Recognizing a strand edge on an ABC transporter

An exposed beta strand poses a double problem. Its backbone needs hydrogen bonds in the right register, while its mixture of greasy and charged side chains needs suitable neighbors. Here the strand belongs to an ABC transporter from Alcanivorax hongdengensis, and the partner is a 91-residue minibinder. All structures and effects described are unverified predictions from a model, not measurements.

The target sequence is: MDEAERCHRLAILQRGRLMTEGSPEQLKHELPAVPLLVQTPTPRKAQQVIRDLDGVFSSVQIGASLRVLVTEADRQQTIDQALRRAGINASVAPTDANLEDVFVAATHHQQAREGQPS

The starting binder is: PSRREELDELFRRVIERLGAAIREMGLGVEVLPRAVLELHPSPEVSTITVRFYLADGRVIVRTFEIDPRLSVAESADRIMADLRAVLRRLQ

At the outset, the binder's first strand pairs through Ala35, Leu37 and Leu39 with the target's Leu13, Ala11 and Arg9, and its first helix lies across the same stretch. Each candidate is made from the current lead, initially this design, and its swaps are kept only if it becomes the new lead. Swapped residues always belong to the binder.

The opening candidate changes Pro33 to Thr at the start of the first strand, where proline only grazes the target's Leu13, Gln14 and Arg15. With this swap, the predicted hold on the target is essentially unchanged. Threonine reaches the target's Phe103, but binder Glu38 loses touch with the target's His8, and the changes may cancel.

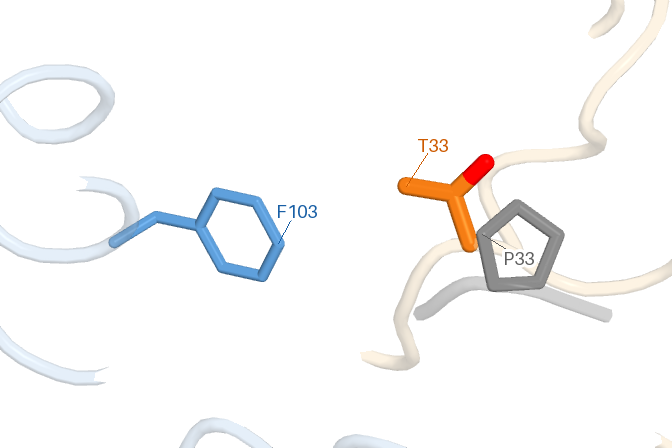
Pro33 to Thr near the target's Phe103, with the old side chain gray, the new one orange and target residues blue. Throughout, dashed lines are the polar contacts of just the one model drawn; a bond that most other predictions lack is treated as absent in the text.

Next come Asp8 to Glu, Val29 to Leu, His40 to Tyr and Phe64 to His. Helical Asp8 forms a salt bridge with the target's Arg9, loop residue Val29 meets its Arg15, and strand residue His40 its His8; Phe64 has no lasting contact. For predicted binding, the set is beneficial, and it becomes the current lead. Glu8 now hydrogen bonds to the target's His8, Leu29 covers its Gln14 and Arg15, and Tyr40 rests on its Arg6 and Cys7, while His64 stays clear. Larger side chains probably extend coverage at both ends of the site, though no single swap can be credited.

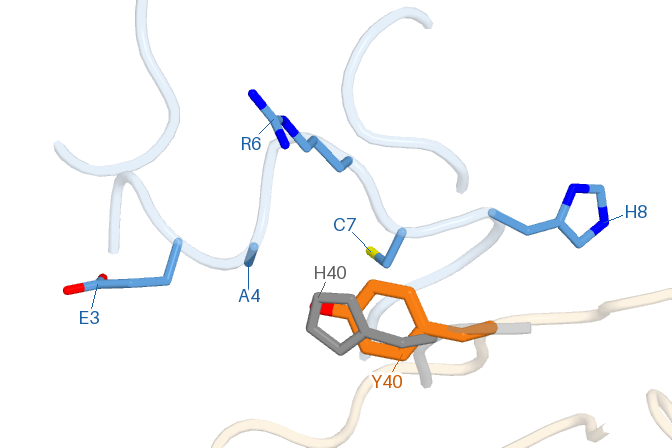
His40 to Tyr beside the target's Glu3, Ala4, Arg6, Cys7 and His8.

Another candidate combines Arg4 to Tyr, Leu37 to Asp and Glu38 to Ser. Helical Arg4 brushes the target's His8, Leu37 pairs with its Ala11 and leans on its Leu13, and Glu38 touches its Ala4 and Cys7. It seems from the model that these swaps are unfavorable to binding. The binder shifts: Tyr4 meets the target's Arg6 and Cys7, Asp37 bonds to its His8 instead, and Ser38 loses contact. Aspartate, a poor strand former, may disturb the pairing.

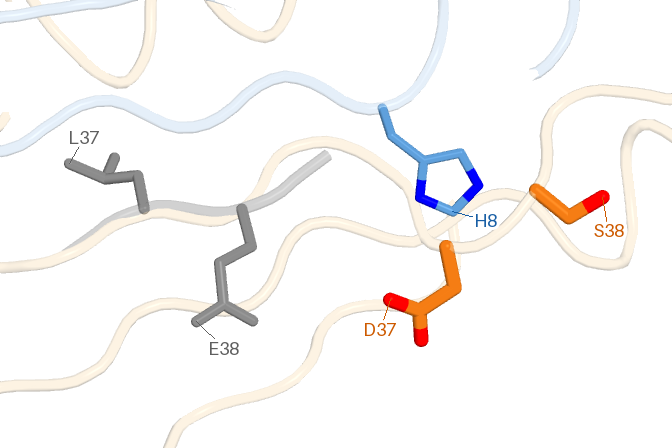
Leu37 to Asp and Glu38 to Ser near the target's His8, with the old binder overlaid on the new pose.

Glu8 to Gln, Gly28 to Glu, Leu37 to Arg and Leu39 to Phe follow. Glu8 bonds to the target's His8, loop residue Gly28 is free, and the leucines pair with the target strand, Leu39 at its His8 and Arg9. The model's guess is that binding stays about the same. In a shifted pose, Gln8 and Arg37 meet the target's Cys7, Phe39 its Glu5, and Glu28 forms a salt bridge with its Arg15. New backbone bonds from binder Arg37 and Leu29 may offset the lost pairing.

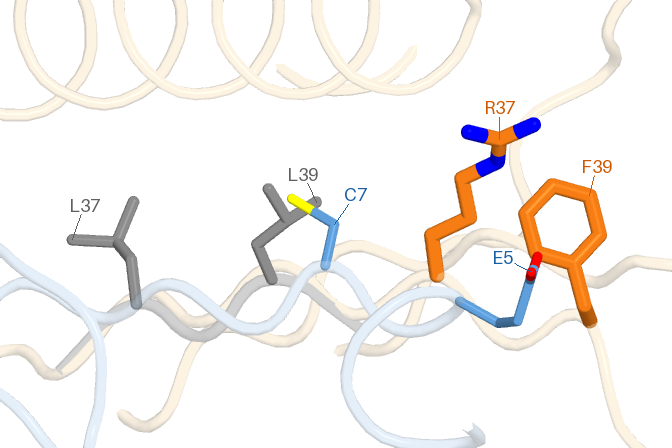
Leu37 to Arg and Leu39 to Phe near the target's Glu5 and Cys7, with the old binder overlaid on the new pose.

Arg51 to Lys alters a second-strand residue that just reaches the target's Glu3. According to the prediction, the binder is no better or worse at holding the target. Lysine makes no lasting contact, as suits a peripheral position. Elsewhere, binder Tyr40 gains a bond to the backbone of the target's Glu3, and binder Arg34 loses its salt bridge with the target's Glu100.

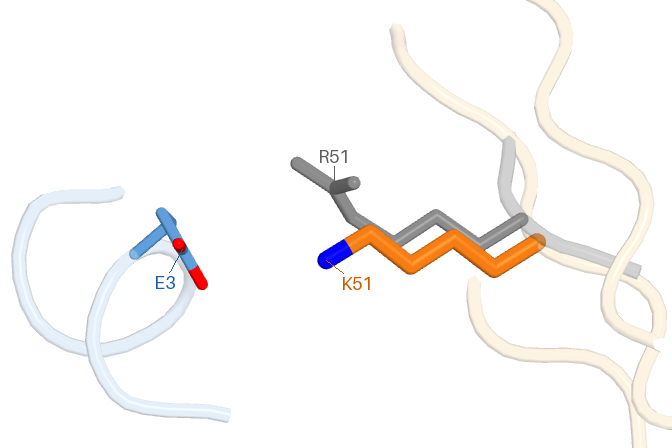
Arg51 to Lys near the target's Glu3.

The next candidate carries Arg4 to Ser, Leu18 to Arg, Gly19 to Leu and Pro33 to Ala. In the helix, Arg4 skims the target's His8, Leu18 rests on its Leu13, and Gly19 lies near its Leu13 and Gly16; Pro33 bonds through its backbone to the target's Gln14. Compared with the current lead, these swaps produce looser predicted binding. Leu19 presses against the target's Leu13, Gly16 and Arg17, while binder Ile22 and Arg23 lose that Gly16. Added bulk may prop the helix away, and Arg18 brings charge against the target's greasy Leu13.

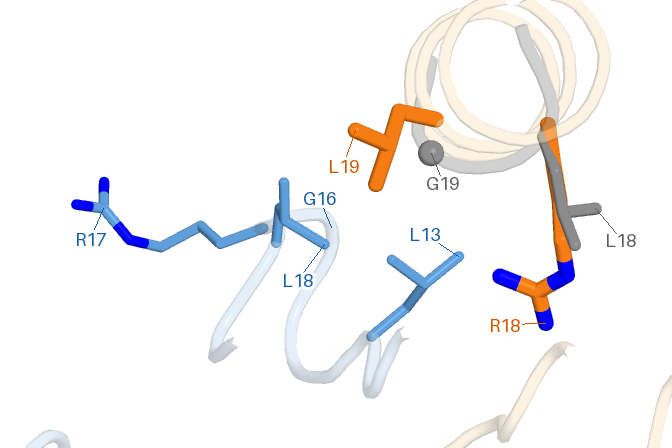
Gly19 to Leu and Leu18 to Arg beside the target's Leu13, Gly16, Arg17 and Leu18.

Arg4 to His comes with Phe11 to Arg and Leu37 to Tyr. Beyond the Arg4 and Leu37 contacts already described, helical Phe11 lies over the target's Arg9 and Leu10. With these swaps, the predicted hold loosens sharply. The model finds no reliable placement, so new contacts cannot be read. Plausibly, Arg11 trades a nonpolar cover for repulsion from the target's Arg9.

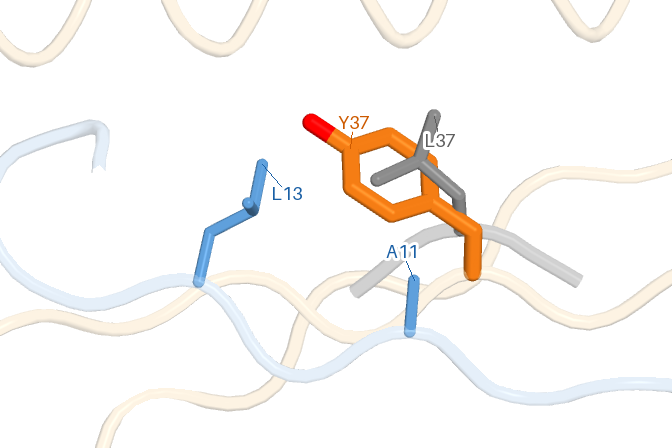
Leu37 to Tyr with the target's Ala11 and Leu13.

Another set is Glu8 to Arg, Leu18 to Lys, Leu27 to Asn and Leu29 to Ile. Glu8 and Leu18 engage the target's His8 and Leu13, while the loop leucines adjoin its Arg15, Leu27 only faintly. For predicted binding, the set is strongly detrimental. The pose is too uncertain to interpret, though added positive charge would be expected to suit this arginine-rich surface poorly.

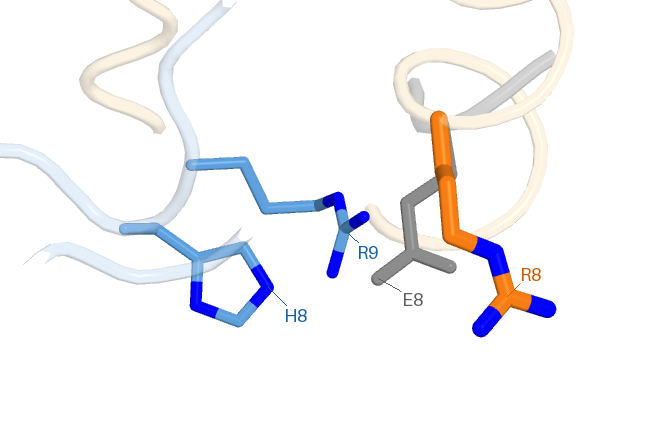
Glu8 to Arg near the target's His8 and Arg9, with the variant overlaid on the earlier pose.

Leu18 to Phe, Pro33 to Leu and Pro41 to Leu alter residues touching the target's Leu13, Gln14 and His8, respectively. In the model, the trio seems inconsequential for binding. Each replacement keeps its predecessor's partner, suggesting that these positions have room for other nonpolar side chains.

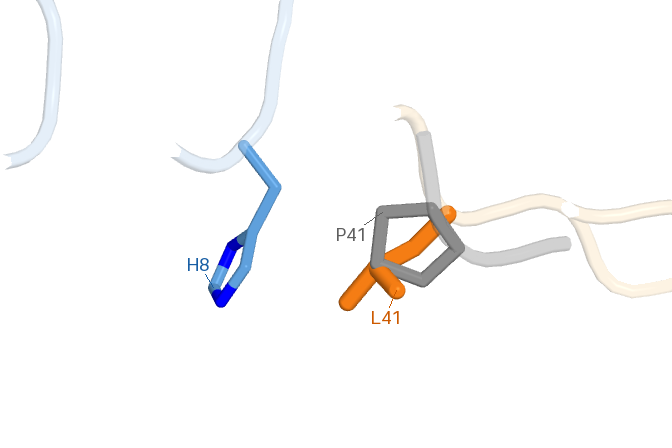
Pro41 to Leu beside the target's His8.

Arg34 to Ala shortens a first-strand side chain that touches the target's Met1, Ile12 and Phe103 and forms a salt bridge with its Glu100. The likely effect, by computation, is stronger binding, and this becomes the current lead. Alanine retains only the target's Phe103, while binder Arg4 settles against the target's His8. Lost contacts do not explain a gain; perhaps fitting a long, charged chain among nonpolar groups costs more than the salt bridge repays.

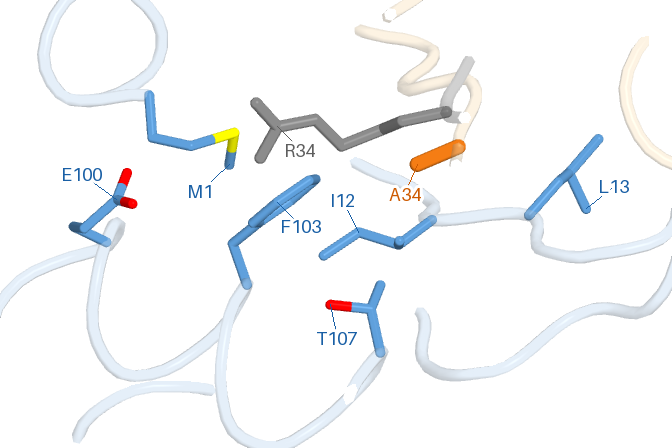
Arg34 to Ala among the target's Met1, Ile12, Leu13, Glu100, Phe103 and Thr107.

Leu39 to Asp changes the residue whose backbone pairs with the target's His8 and Arg9. According to the prediction, it makes the binder much worse at holding the target. The pairing disappears, and binder Glu8, Leu29 and Leu37 lose contacts too. Aspartate's low strand propensity and its need for water probably unsettle the sheet, showing how a side chain can matter where the contacts are made by backbone.

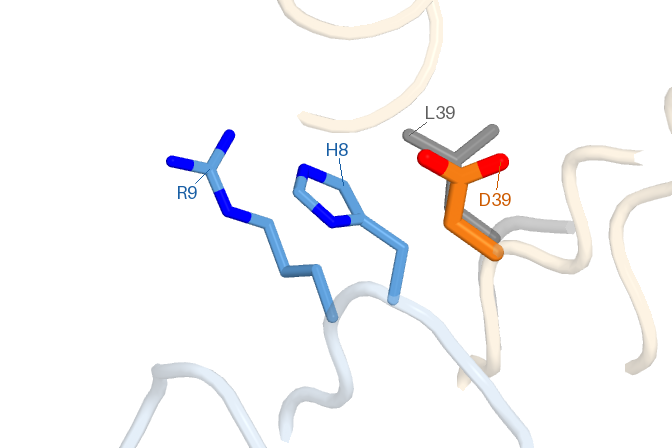
Leu39 to Asp opposite the target's His8 and Arg9.

Arg23 to Glu is joined by Tyr40 to Glu and Arg51 to Tyr. Helical Arg23 bonds to the backbone of the target's Gly16, close to its like-charged Arg17; Tyr40 covers its Arg6 and Cys7, and Arg51 grazes its Glu3. Against the current lead, the combination produces looser computed binding. Glu23 still touches the target's Gly16 without the bond, Glu40 moves to its His8, and Tyr51 stays clear. Relieving repulsion apparently does not make up for the lost ring and hydrogen bonds.

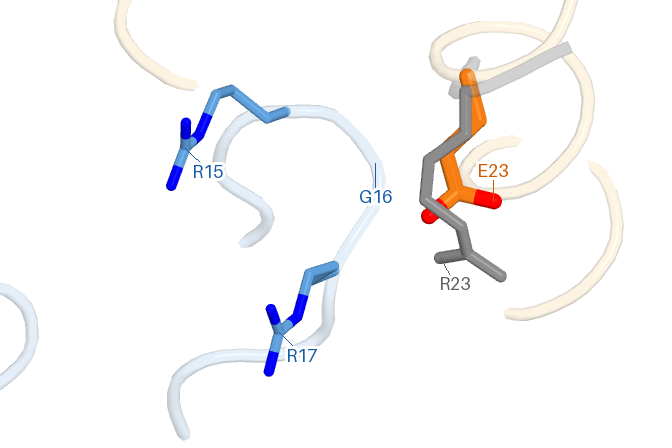
Arg23 to Glu beside the target's Arg15, Gly16 and Arg17.

Gly19 to Ala, Ala35 to Leu, Glu38 to Val and Tyr53 to Leu come together. Gly19 sits near the target's Gly16, Ala35 pairs with its Leu13, Glu38 touches its Ala4 and Cys7, and second-strand Tyr53 meets its Phe103. With these swaps, the modelled hold loosens. Ala19 and Leu35 add contact, Leu53 keeps its partner, and Val38 loses the target's Ala4. The contacts offer little explanation, although crowding is possible.

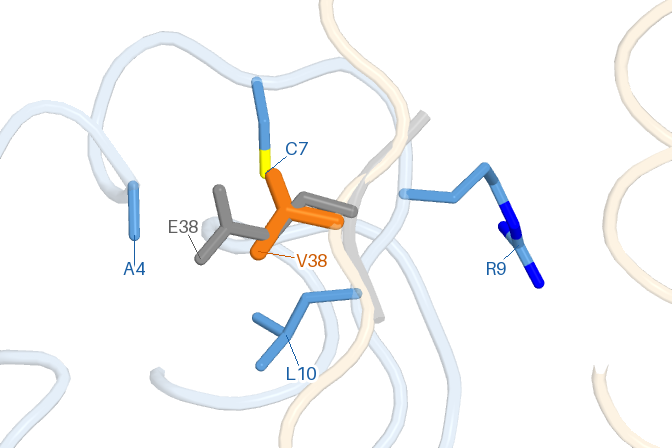
Glu38 to Val near the target's Ala4, Cys7, Arg9 and Leu10.

Glu8 to Tyr, Phe11 to Tyr and Leu37 to Asp act on residues engaging the target's His8, its Arg9 and Leu10, and its Ala11 and Leu13, respectively. For predicted binding, they are severely detrimental. The pose shifts, both tyrosines meet the target's Arg9, and Tyr11 bonds to the backbone of its Leu10 and Ala11. Asp37 no longer pairs with the target, a loss the new bonds apparently cannot repair.

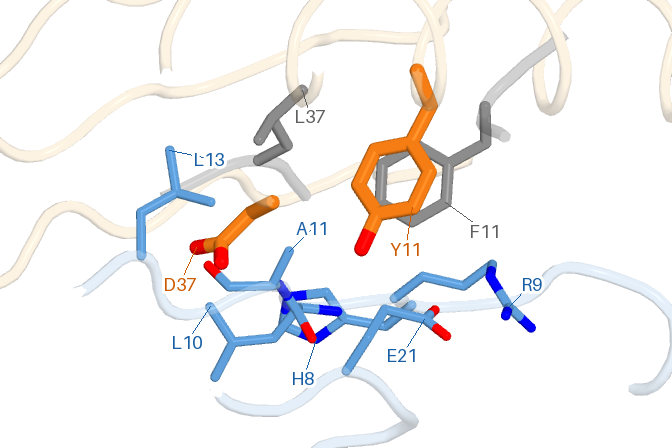
Phe11 to Tyr and Leu37 to Asp along the target's His8 to Ala11, with its Leu13 and Glu21.

Val31 to Thr, Pro33 to Lys and Ser42 to Gly flank the first strand. Only Pro33 has a lasting contact, its backbone bond to the target's Gln14. These swaps seem favorable to binding in the model, and the candidate becomes the current lead. Lys33 keeps that bond, the other two stay clear, and binder Tyr40 bonds to the backbone of the target's Glu3. That bond also appears in candidates that do not improve, so the cause is unclear.

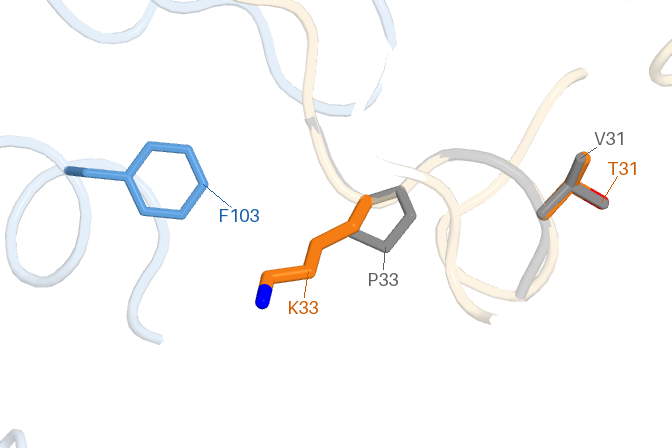
Pro33 to Lys and Val31 to Thr, with the target's Phe103.

Val36 to Gly removes a first-strand side chain nestled against the target's Met1 and Phe103. The model's estimate is that binding weakens greatly. Glycine loses both partners and merely skims the target's Ala11. Valine probably serves twice, filling a nonpolar patch and stiffening the strand.

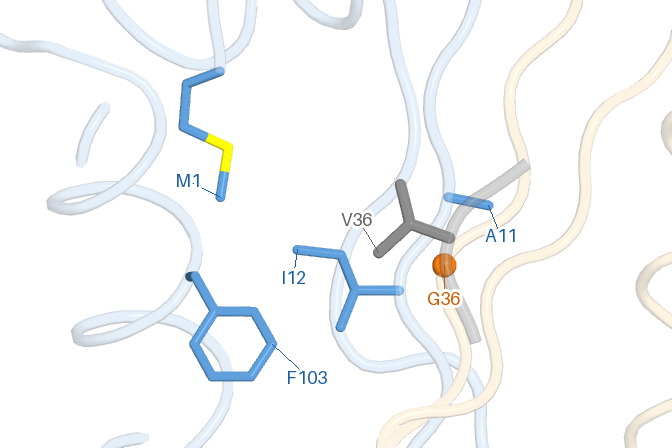
Val36 to Gly among the target's Met1, Ala11, Ile12 and Phe103.

Leu27 to Glu, Leu39 to Asp and Tyr40 to Ala follow. Leu27 brushes the target's Arg15, Leu39 pairs with its His8 and Arg9, and Tyr40 engages its Glu3, Arg6 and Cys7. According to the prediction, the binder becomes far worse at holding the target. In a shifted pose, Asp39 pairs only with the target's Arg9, Ala40 hardly makes contact, and Glu27 makes none. Asp39, damaging alone, may suffice to explain this.

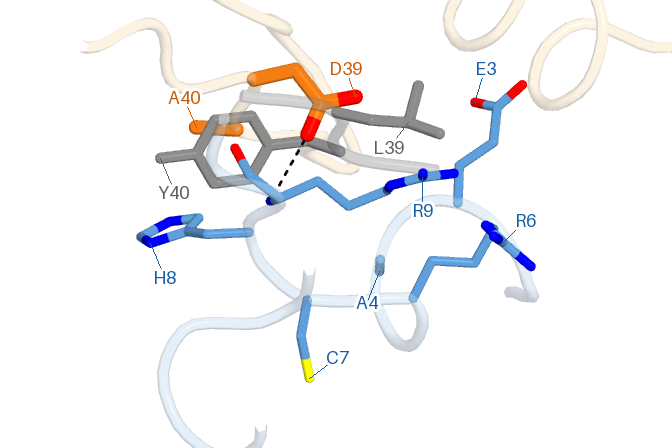
Leu39 to Asp and Tyr40 to Ala near the target's Glu3, Ala4 and Arg6 to Arg9.

Arg23 to Lys changes the helical residue bonded to the backbone of the target's Gly16. Compared with the current lead, it produces equivalent predicted binding. Lysine keeps the contact without the bond, and binder Ile22 gains the target's Arg15. The bond therefore appears dispensable.

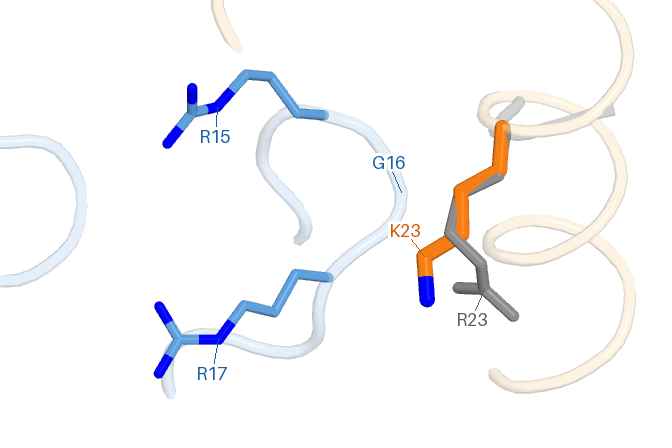
Arg23 to Lys beside the target's Arg15, Gly16 and Arg17.

Glu8 to Tyr, Leu39 to Tyr and Pro41 to His replace residues that all engage the target's His8. With them, the predicted hold loosens greatly. Both tyrosines lie against the target's Arg9, Tyr8 bonds to its Glu21, and His41 pairs with its Cys7. Tyr39 keeps only the pairing with the target's Arg9. The added rings may crowd this end and pull the binder off the target's His8.

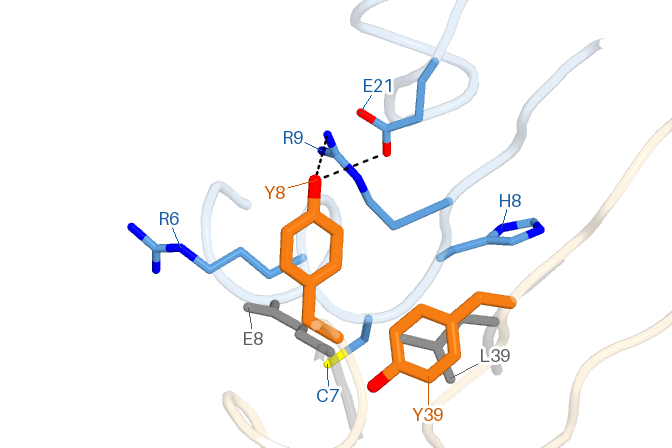
Leu39 to Tyr and Glu8 to Tyr near the target's Arg6 to Arg9 and Glu21.

The best design carries Asp8 to Glu, Val29 to Leu, Val31 to Thr, Pro33 to Lys, Arg34 to Ala, His40 to Tyr, Ser42 to Gly and Phe64 to His. It is predicted to bind far better than the start, with a confidently modelled interface.

Its sequence is: PSRREELEELFRRVIERLGAAIREMGLGLETLKAAVLELYPGPEVSTITVRFYLADGRVIVRTHEIDPRLSVAESADRIMADLRAVLRRLQ

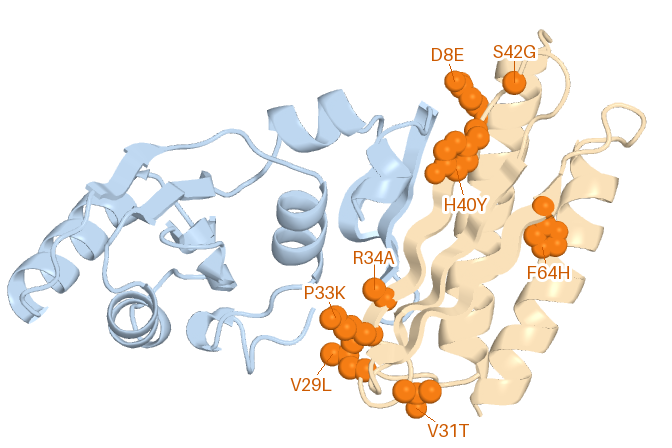
The final complex, with the target pale blue, the binder pale orange and side chains that differ from the start as orange spheres.

The predictions favor a binder whose positions 35, 37 and 39 pair with the target strand, supported by strand-friendly side chains such as the leucines at 37 and 39. Against the target's Phe103, they favor nonpolar valine at 36 and alanine over arginine at 34. These single swaps, with that at 39, give the firmest evidence.

Grouped swaps suggest keeping binder Phe11 and a nonpolar residue at 18 over the target strand, glycine at 19, glutamate at 8 for the target's His8, and Leu29 and Tyr40 at the ends of the site. Binder positions 23, 33 and 51 tolerate some variety. The predictions argue against aspartate at 37 or 39, glycine at 36 and, less certainly, tyrosine at 8 or new positive charge at 8, 11 or 18.